Designing an antibody Fv against a Panagrolaimus peptidase A2 domain-containing protein

An arginine projects from a strand of the target, amid a site made of strands, loops and helices. The target is a peptidase A2 domain-containing protein from Panagrolaimus, and this sequence may be one domain of it.

Target: MPLCRKILSFDQENVPKIMISPKINGKVFEFILDTGAFATMANKEVWEAIGKPYLHPSNRAVGGIGGHVLPLGRCRVSVEIHGKTSREWLYIIENGMMLFGRNWIDSLTIKIEH

Starting antibody: VH: QVQLQESGAELVRPGASVKLSCKASGYTFTGSWMNWVKQRPGQGLEWIGNIFTYTGGTNYNQKFKDKATLTVDKSSNTAYIQLSSPTSEDSAVYYCTREYQDIAYWGQGTTLTVSA VL: DIQLTQSPALMSASPGEKVTMTCSASSSVDNIYWYQQKPRSSPKPWIYLTSNLVSGVPARFSGSGSGTSYSLTISSMEAEDAATYYCQQDKSTPYTFGGGTKLELK

Predicted starting complex, target first:
């Protein structure tokens, strides 16, 4: 079972965040672990960096604490974390933070330790 | 639309390393997953592993981790599988597949025979 | 490893009959992919992401399911549908295949 150690990254409001770094289509990215978000989401820059996988339409708003946006779409990606690899849905937003949401937390069996 | 041309049938002695190829045509490599699949006579399909052509990242079935090495050559749009120390258990048809818009398109297969 | 069990291993159908075959996973998966293989040919993609038909696949085919239970259905059997059908999961490596369902024309 993969473990995600607490990694403190303070933003300009000095609020601690838990960071997690999945490898997506062979490239590592830093995400904010967000149990308040269902959908794991990344911005357009990440989508380009992972090879511009086909975007399936999505008309459901996605987001976490602070609001929801309509995504550009969702794509099927290969995700590796702690030696386990699976295919997962990644929602692509025009702008915004990289959020690791409950769909991946549950699917990849992520445990959070303090 | 996607065409995959795999290398021709191979007959090898045990222990003689072999490298099979899979050339994509009709498209330039465009950040796709290339998979390799083994099919022995009268048996089902076994996933060996894949490689992402944009990053070179690989995933292996642990059963094949010490047997198979996956590589790509972007300049020739060709994916390769190298089989180390082949035995009779490695005699099979080897398929390459290319993922395009979430669909896996298959090559024609390469028959590998490892002589006794 | 996630095992996929296809049932039945062998079946026959007359032209016009409804055909249903199943793919059961040992643990929950998100999607199943289906391939059609005829003798002396490589597998062909048939259904992707559980329920989407690959271009050129006749509309009489459909796919459905969720969790651990998935199926491929042919609403009205045609002679050209005789083949072996394989399912595959992509939830967890290794991305395993089922053992296949051989569909014969009766």

All structures here, and all verdicts on binding, come from calculation rather than measurement. Antibody residues are labelled heavy or light and numbered sequentially along each chain. Each trial edits the template, meaning the best design so far.

Trial 1. Q: Heavy Gln101 rests against target Tyr54. What does Gln101→Val do? A: Predicted binding is reduced. Valine still meets Tyr54, and the light chain even gains polar contacts, so the contacts do not explain the loss.

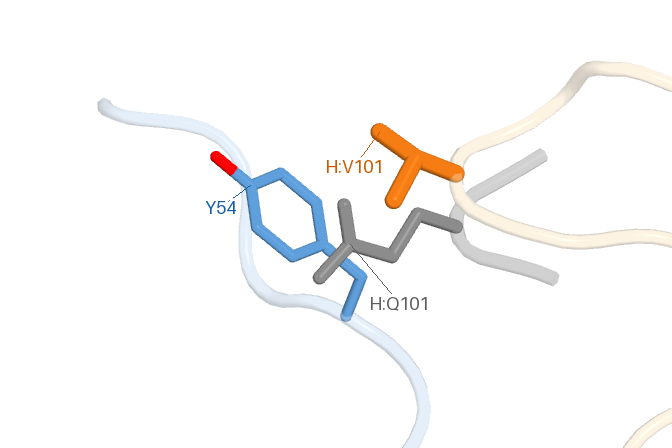
Heavy Gln101→Val beside target Tyr54, with the old side chain gray, the new one orange and the target blue. Each close-up shows one of several predicted models, with close polar atoms joined by dashes; the discussion ignores those that don't recur across predictions.

Trial 2. Q: Heavy Gln101 touches target Tyr54, light Asp90 forms a salt bridge with target Arg76, and light Asp90 and Tyr95 both contact target Arg87. How does heavy Gln101→Glu/light Asp90→His/light Tyr95→Phe fare? A: It is strongly disfavored by the calculation. No reliable complex emerges, and the three edits cannot be judged separately.

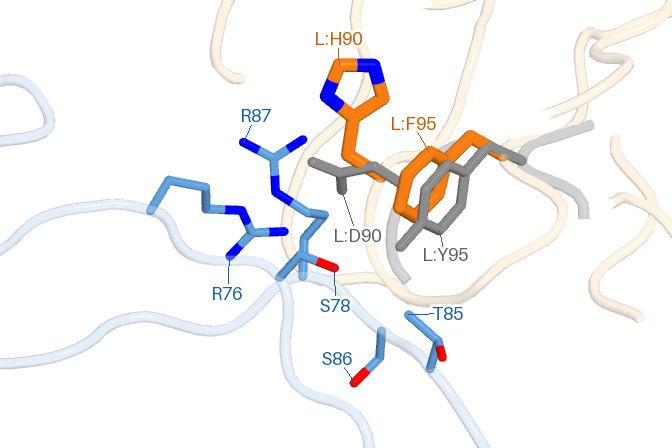
Light Asp90→His/Tyr95→Phe overlaid on the earlier pose, near target Arg76 and Arg87.

Trial 3. Q: Light Asp90 pairs with target Arg76 and shares a backbone hydrogen bond with target Arg87. What about Asp90→Tyr alone? A: It is predicted to be very damaging, leaving the binding mode uncertain. A bulky neutral ring probably cannot replace a small acid beside two arginines.

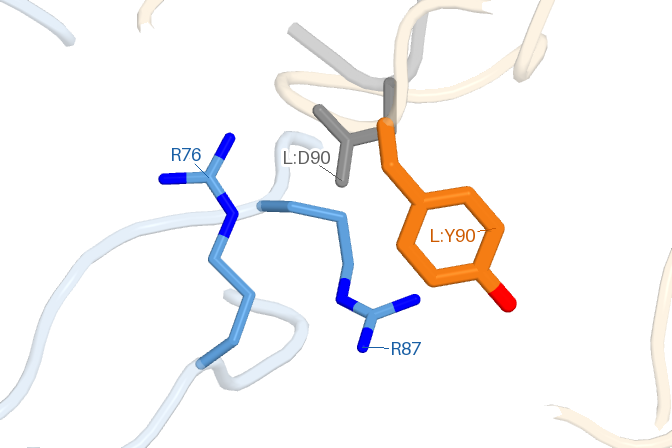
Light Asp90→Tyr overlaid on the earlier pose, with target Arg76 and Arg87.

Trial 4. Q: Heavy Phe52 lies against target Asn25 and Ile50, and heavy Asp102 hydrogen-bonds to target His56. What follows from Phe52→Gln/Asp102→Arg? A: The variant is far inferior by the score and cannot be placed reliably. Losing the ring, bringing positive charge near the target's arginines, or both may be responsible.

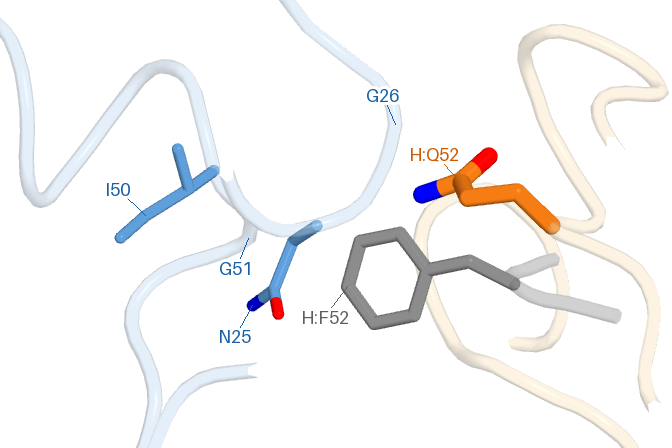
Heavy Phe52→Gln overlaid on the earlier pose, near target Asn25 and Ile50.

Trial 5. Q: Heavy Gly57 has no consistent target contact. What does Gly57→Ala do? A: Predicted binding is improved, and this becomes the template. Alanine grazes target Asn25 and Gly26, while heavy Asp102 gains contact with target Arg76. Being less flexible than glycine, alanine may also steady its loop.

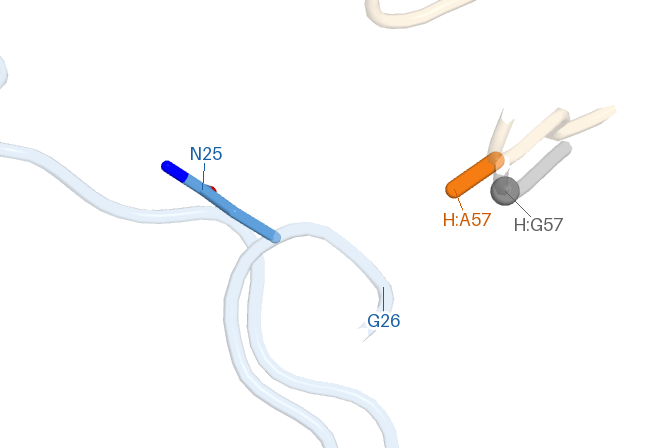
Heavy Gly57→Ala beside target Asn25 and Gly26.

Trial 6. Q: Heavy Gly56 has no lasting target partner, and light Ser92 skims target Thr85 and Ser86. How does Gly56→Asp/Ser92→Arg fare? A: The pair is predicted to be advantageous and is carried forward. Light Arg92 hydrogen-bonds to target Ser86 and the backbone of target Ser107. Light Asp30 and Lys91 gain salt bridges to target Arg76 and Glu88, respectively. Heavy Asp56 finds no partner, so the arginine's reach is a plausible explanation, but neither edit is isolated.

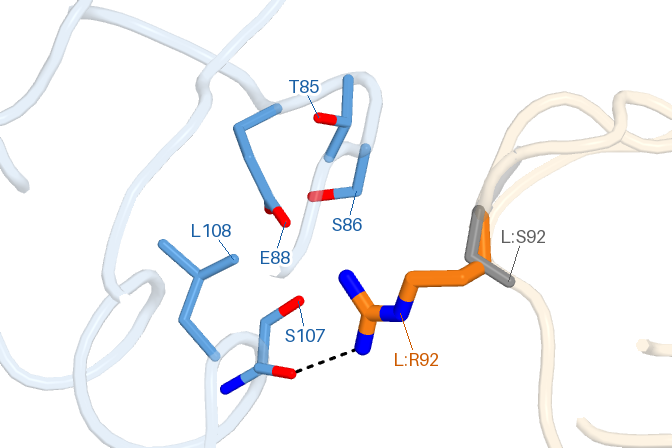
Light Ser92→Arg near target Thr85, Ser86 and Ser107.

Trial 7. Q: Heavy Gly31 grazes target Gly51, heavy Phe52 meets target Asn25 and Ile50, and light Arg92 bonds to target Ser86 and Ser107. What comes of Gly31→Asn/Phe52→Ser/Arg92→Ser? A: Predicted binding is sharply reduced, with no dependable model of the complex. Removing the ring and the arginine's hydrogen bonds may both contribute.

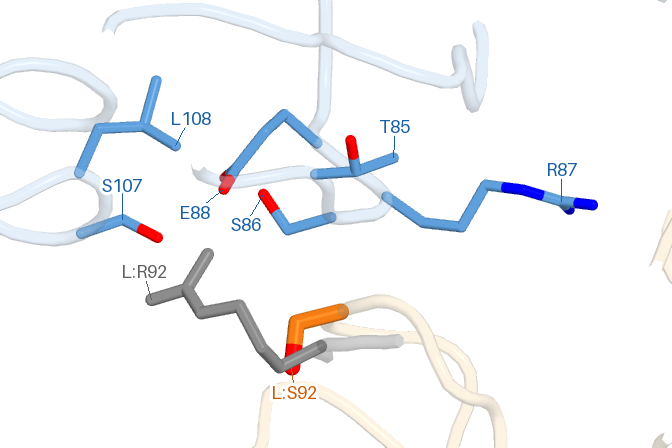
Light Arg92→Ser overlaid on the earlier pose, near target Ser86 and Ser107.

Trial 8. Q: Heavy Gly31 only brushes target Gly51. What does Gly31→Asn do alone? A: Predicted binding is essentially unchanged, and the template stays. Asparagine hydrogen-bonds to the Gly51 backbone without evident benefit. This suggests that the previous loss involves the other two edits.

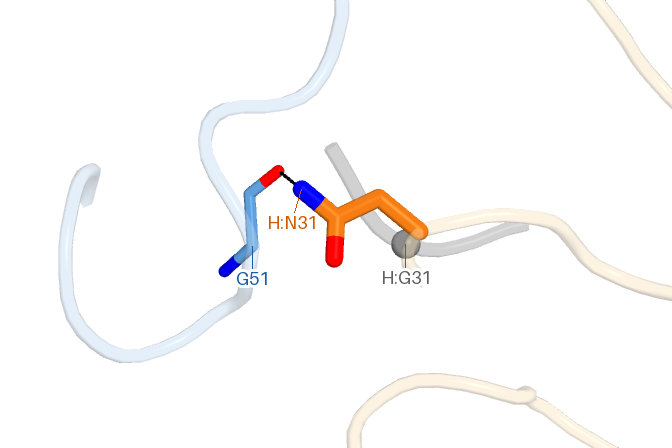
Heavy Gly31→Asn beside target Gly51.

Trial 9. Q: Heavy Trp33 spans target Asn25, Ser78 and Arg87. How does Trp33→Tyr compare? A: The variant is predicted to bind more weakly. Tyrosine keeps the first two contacts and hydrogen-bonds to Asn25, but misses Arg87. Its smaller, hydroxyl-tipped ring may fit this patch less well.

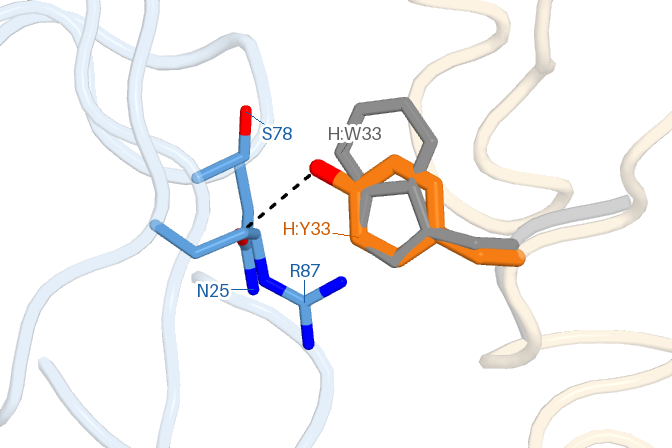
Heavy Trp33→Tyr with target Asn25, Ser78 and Arg87.

Trial 10. Q: Heavy Phe52 contacts target Asn25 and Ile50, heavy Asn59 skims target Ser78 and Thr85, and heavy Gln101 meets target Tyr54. What about Phe52→Tyr/Asn59→Tyr/Gln101→Arg? A: The set is favored by the calculation and joins the template. Heavy Tyr52 hydrogen-bonds to the target Ile50 backbone. Heavy Tyr59 bonds to target Glu80 and leans on target Thr85, while heavy Arg101 still meets target Tyr54. These contacts may outweigh the loss of the light Asp30 and Lys91 salt bridges, though no single edit can be credited.

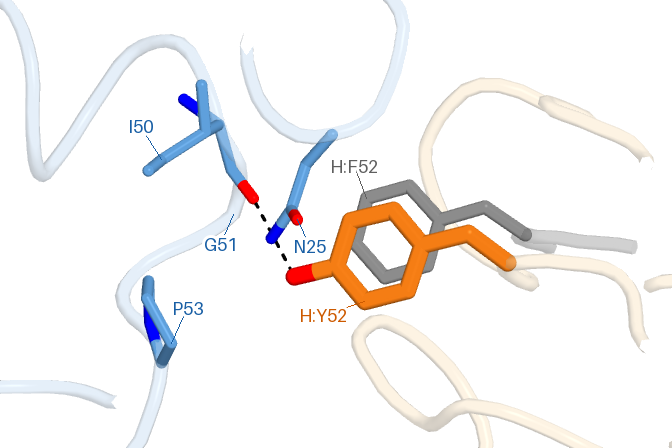
Heavy Phe52→Tyr near target Asn25 and Ile50.

Trial 11. Q: Heavy Ala57 grazes target Asn25 and Gly26, and heavy Tyr59 engages target Glu80 and Thr85. What does Ala57→Leu/Tyr59→Gln do? A: It is predicted to be tolerated, without displacing the template. Leucine sits more fully against Asn25 and Gly26, and glutamine bonds to target Ser78 instead. Gains and losses may cancel.

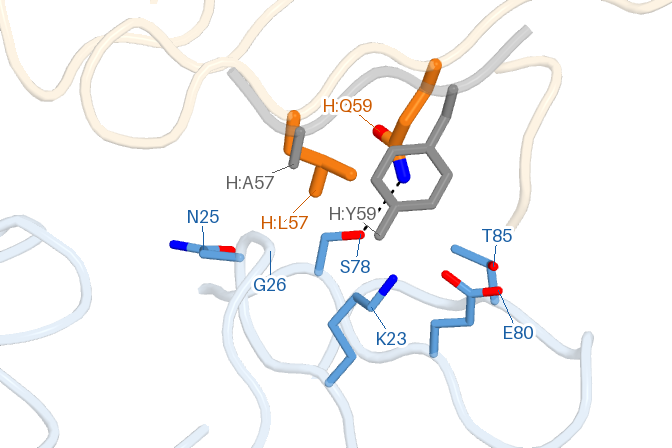
Heavy Ala57→Leu/Tyr59→Gln near target Asn25, Gly26, Ser78 and Glu80.

Trial 12. Q: Heavy Gly31 brushes target Gly51, and light Tyr95 lies against target Arg87. How does Gly31→Tyr/Tyr95→Arg fare? A: The calculation strongly disfavors it and yields no trustworthy arrangement. Repulsion between the new arginine and Arg87 is plausible, although bulk at heavy position 31 could also matter.

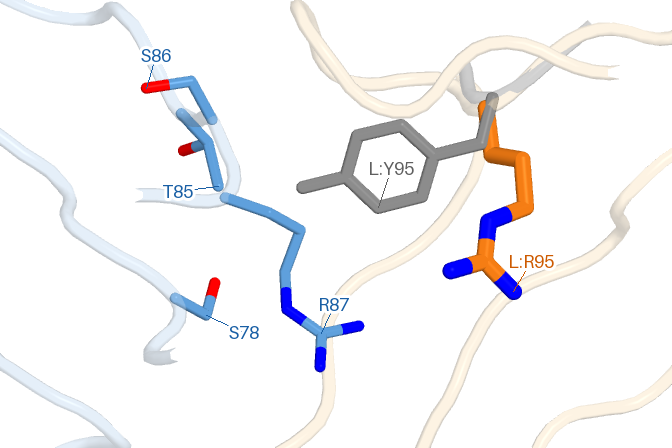
Light Tyr95→Arg overlaid on the earlier pose, near target Thr85 and Arg87.

Trial 13. Q: Heavy Thr55 hydrogen-bonds to the target Asn25 backbone and touches target Lys27. What follows from Thr55→Leu? A: Predicted binding is about the same, so threonine stays. Leucine nestles against target Asn25 and Ile50, perhaps making up for the hydrogen bond with nonpolar contact.

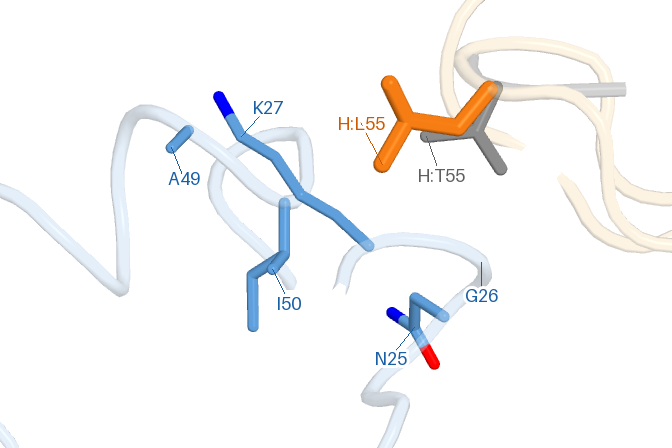
Heavy Thr55→Leu near target Asn25, Lys27 and Ile50.

Trial 14. Q: Heavy Trp33 covers target Asn25 and Ser78, and heavy Tyr54 covers target Ile50 and Gly51. What does Trp33→Gln/Tyr54→Val do? A: The result is inferior by the score. Glutamine merely grazes target Arg87, valine keeps only Gly51, and heavy Tyr52 and Tyr59 lose their hydrogen bonds. Lost aromatic surface is a likely cause.

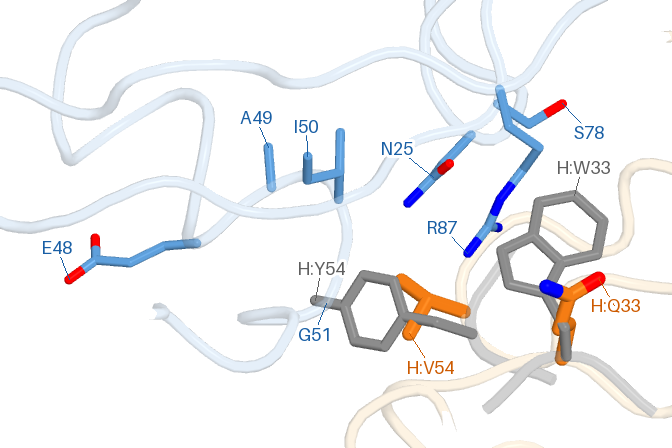
Heavy Trp33→Gln/Tyr54→Val near target Asn25, Ile50, Gly51 and Arg87.

Trial 15. Q: Heavy Trp33 contacts target Asn25 and Ser78, and heavy Asp102 contacts target His56 and Arg76. What about Trp33→Phe/Asp102→Glu? A: The pair is roughly level by the score and is not kept. Both residues retain those partners and reach target Arg87, glutamate through a salt bridge. Heavy Tyr59 loses target Glu80, possibly offsetting the gain.

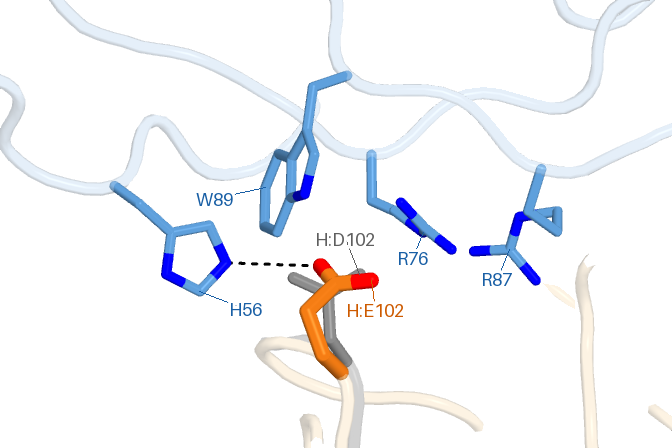
Heavy Asp102→Glu with target His56, Arg76 and Arg87.

Trial 16. Q: Heavy Tyr54 rests on target Ile50 and Gly51, and light Tyr33 skims target Arg76. How does Tyr54→Phe/Tyr33→Trp compare? A: Predicted binding is practically unchanged, and the template stands. Phenylalanine keeps both contacts, suggesting that the hydroxyl is dispensable, while tryptophan meets Arg76 more fully.

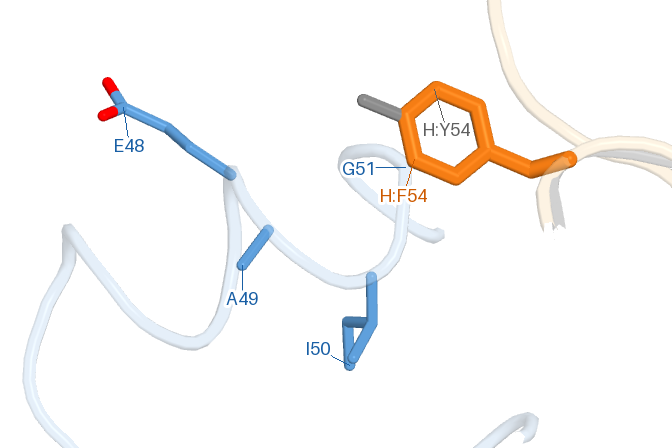
Heavy Tyr54→Phe near target Ile50 and Gly51.

The best design is that of trial 10, predicted to bind far more tightly than the start. It carries heavy Phe52→Tyr/Gly56→Asp/Gly57→Ala/Asn59→Tyr/Gln101→Arg and light Ser92→Arg.

Final antibody: VH: QVQLQESGAELVRPGASVKLSCKASGYTFTGSWMNWVKQRPGQGLEWIGNIYTYTDATYYNQKFKDKATLTVDKSSNTAYIQLSSPTSEDSAVYYCTREYRDIAYWGQGTTLTVSA VL: DIQLTQSPALMSASPGEKVTMTCSASSSVDNIYWYQQKPRSSPKPWIYLTSNLVSGVPARFSGSGSGTSYSLTISSMEAEDAATYYCQQDKRTPYTFGGGTKLELK

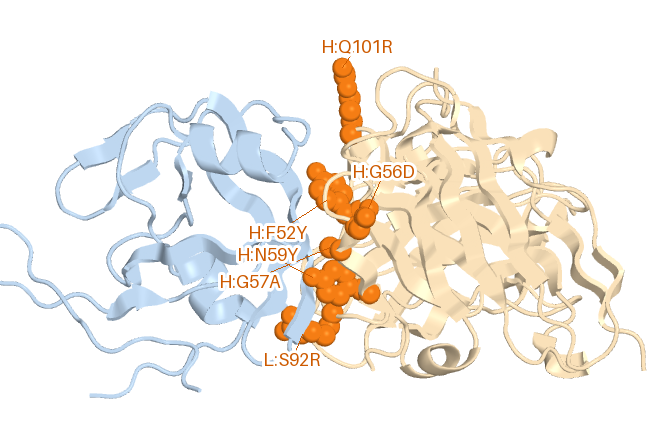
The final complex, with the target pale blue, the antibody pale orange and the changed side chains as orange spheres.

The predictions favor acids and aromatic rings around target Arg76 and Arg87. Light Asp90 has the clearest support, with light Tyr95, the untested heavy Glu99 and an acid at heavy 102 completing that patch. They also favor aromatics at heavy 33, 52 and 54, facing target Asn25, Ile50, Gly51 and Ser78, and alanine over glycine at heavy 57. Light Arg92 and heavy Tyr52, Asp56, Tyr59 and Arg101 are favored only as members of combinations. Heavy 31 tolerates asparagine and heavy 55 leucine, but their new contacts bring no predicted gain.

The calculations argue against tyrosine at light 90 or heavy 33 and valine at heavy 101. Less certainly, because the edits come in groups, they discourage replacing interface rings with nonaromatic residues or placing arginine at light 95 or heavy 102, close to the target's own arginines.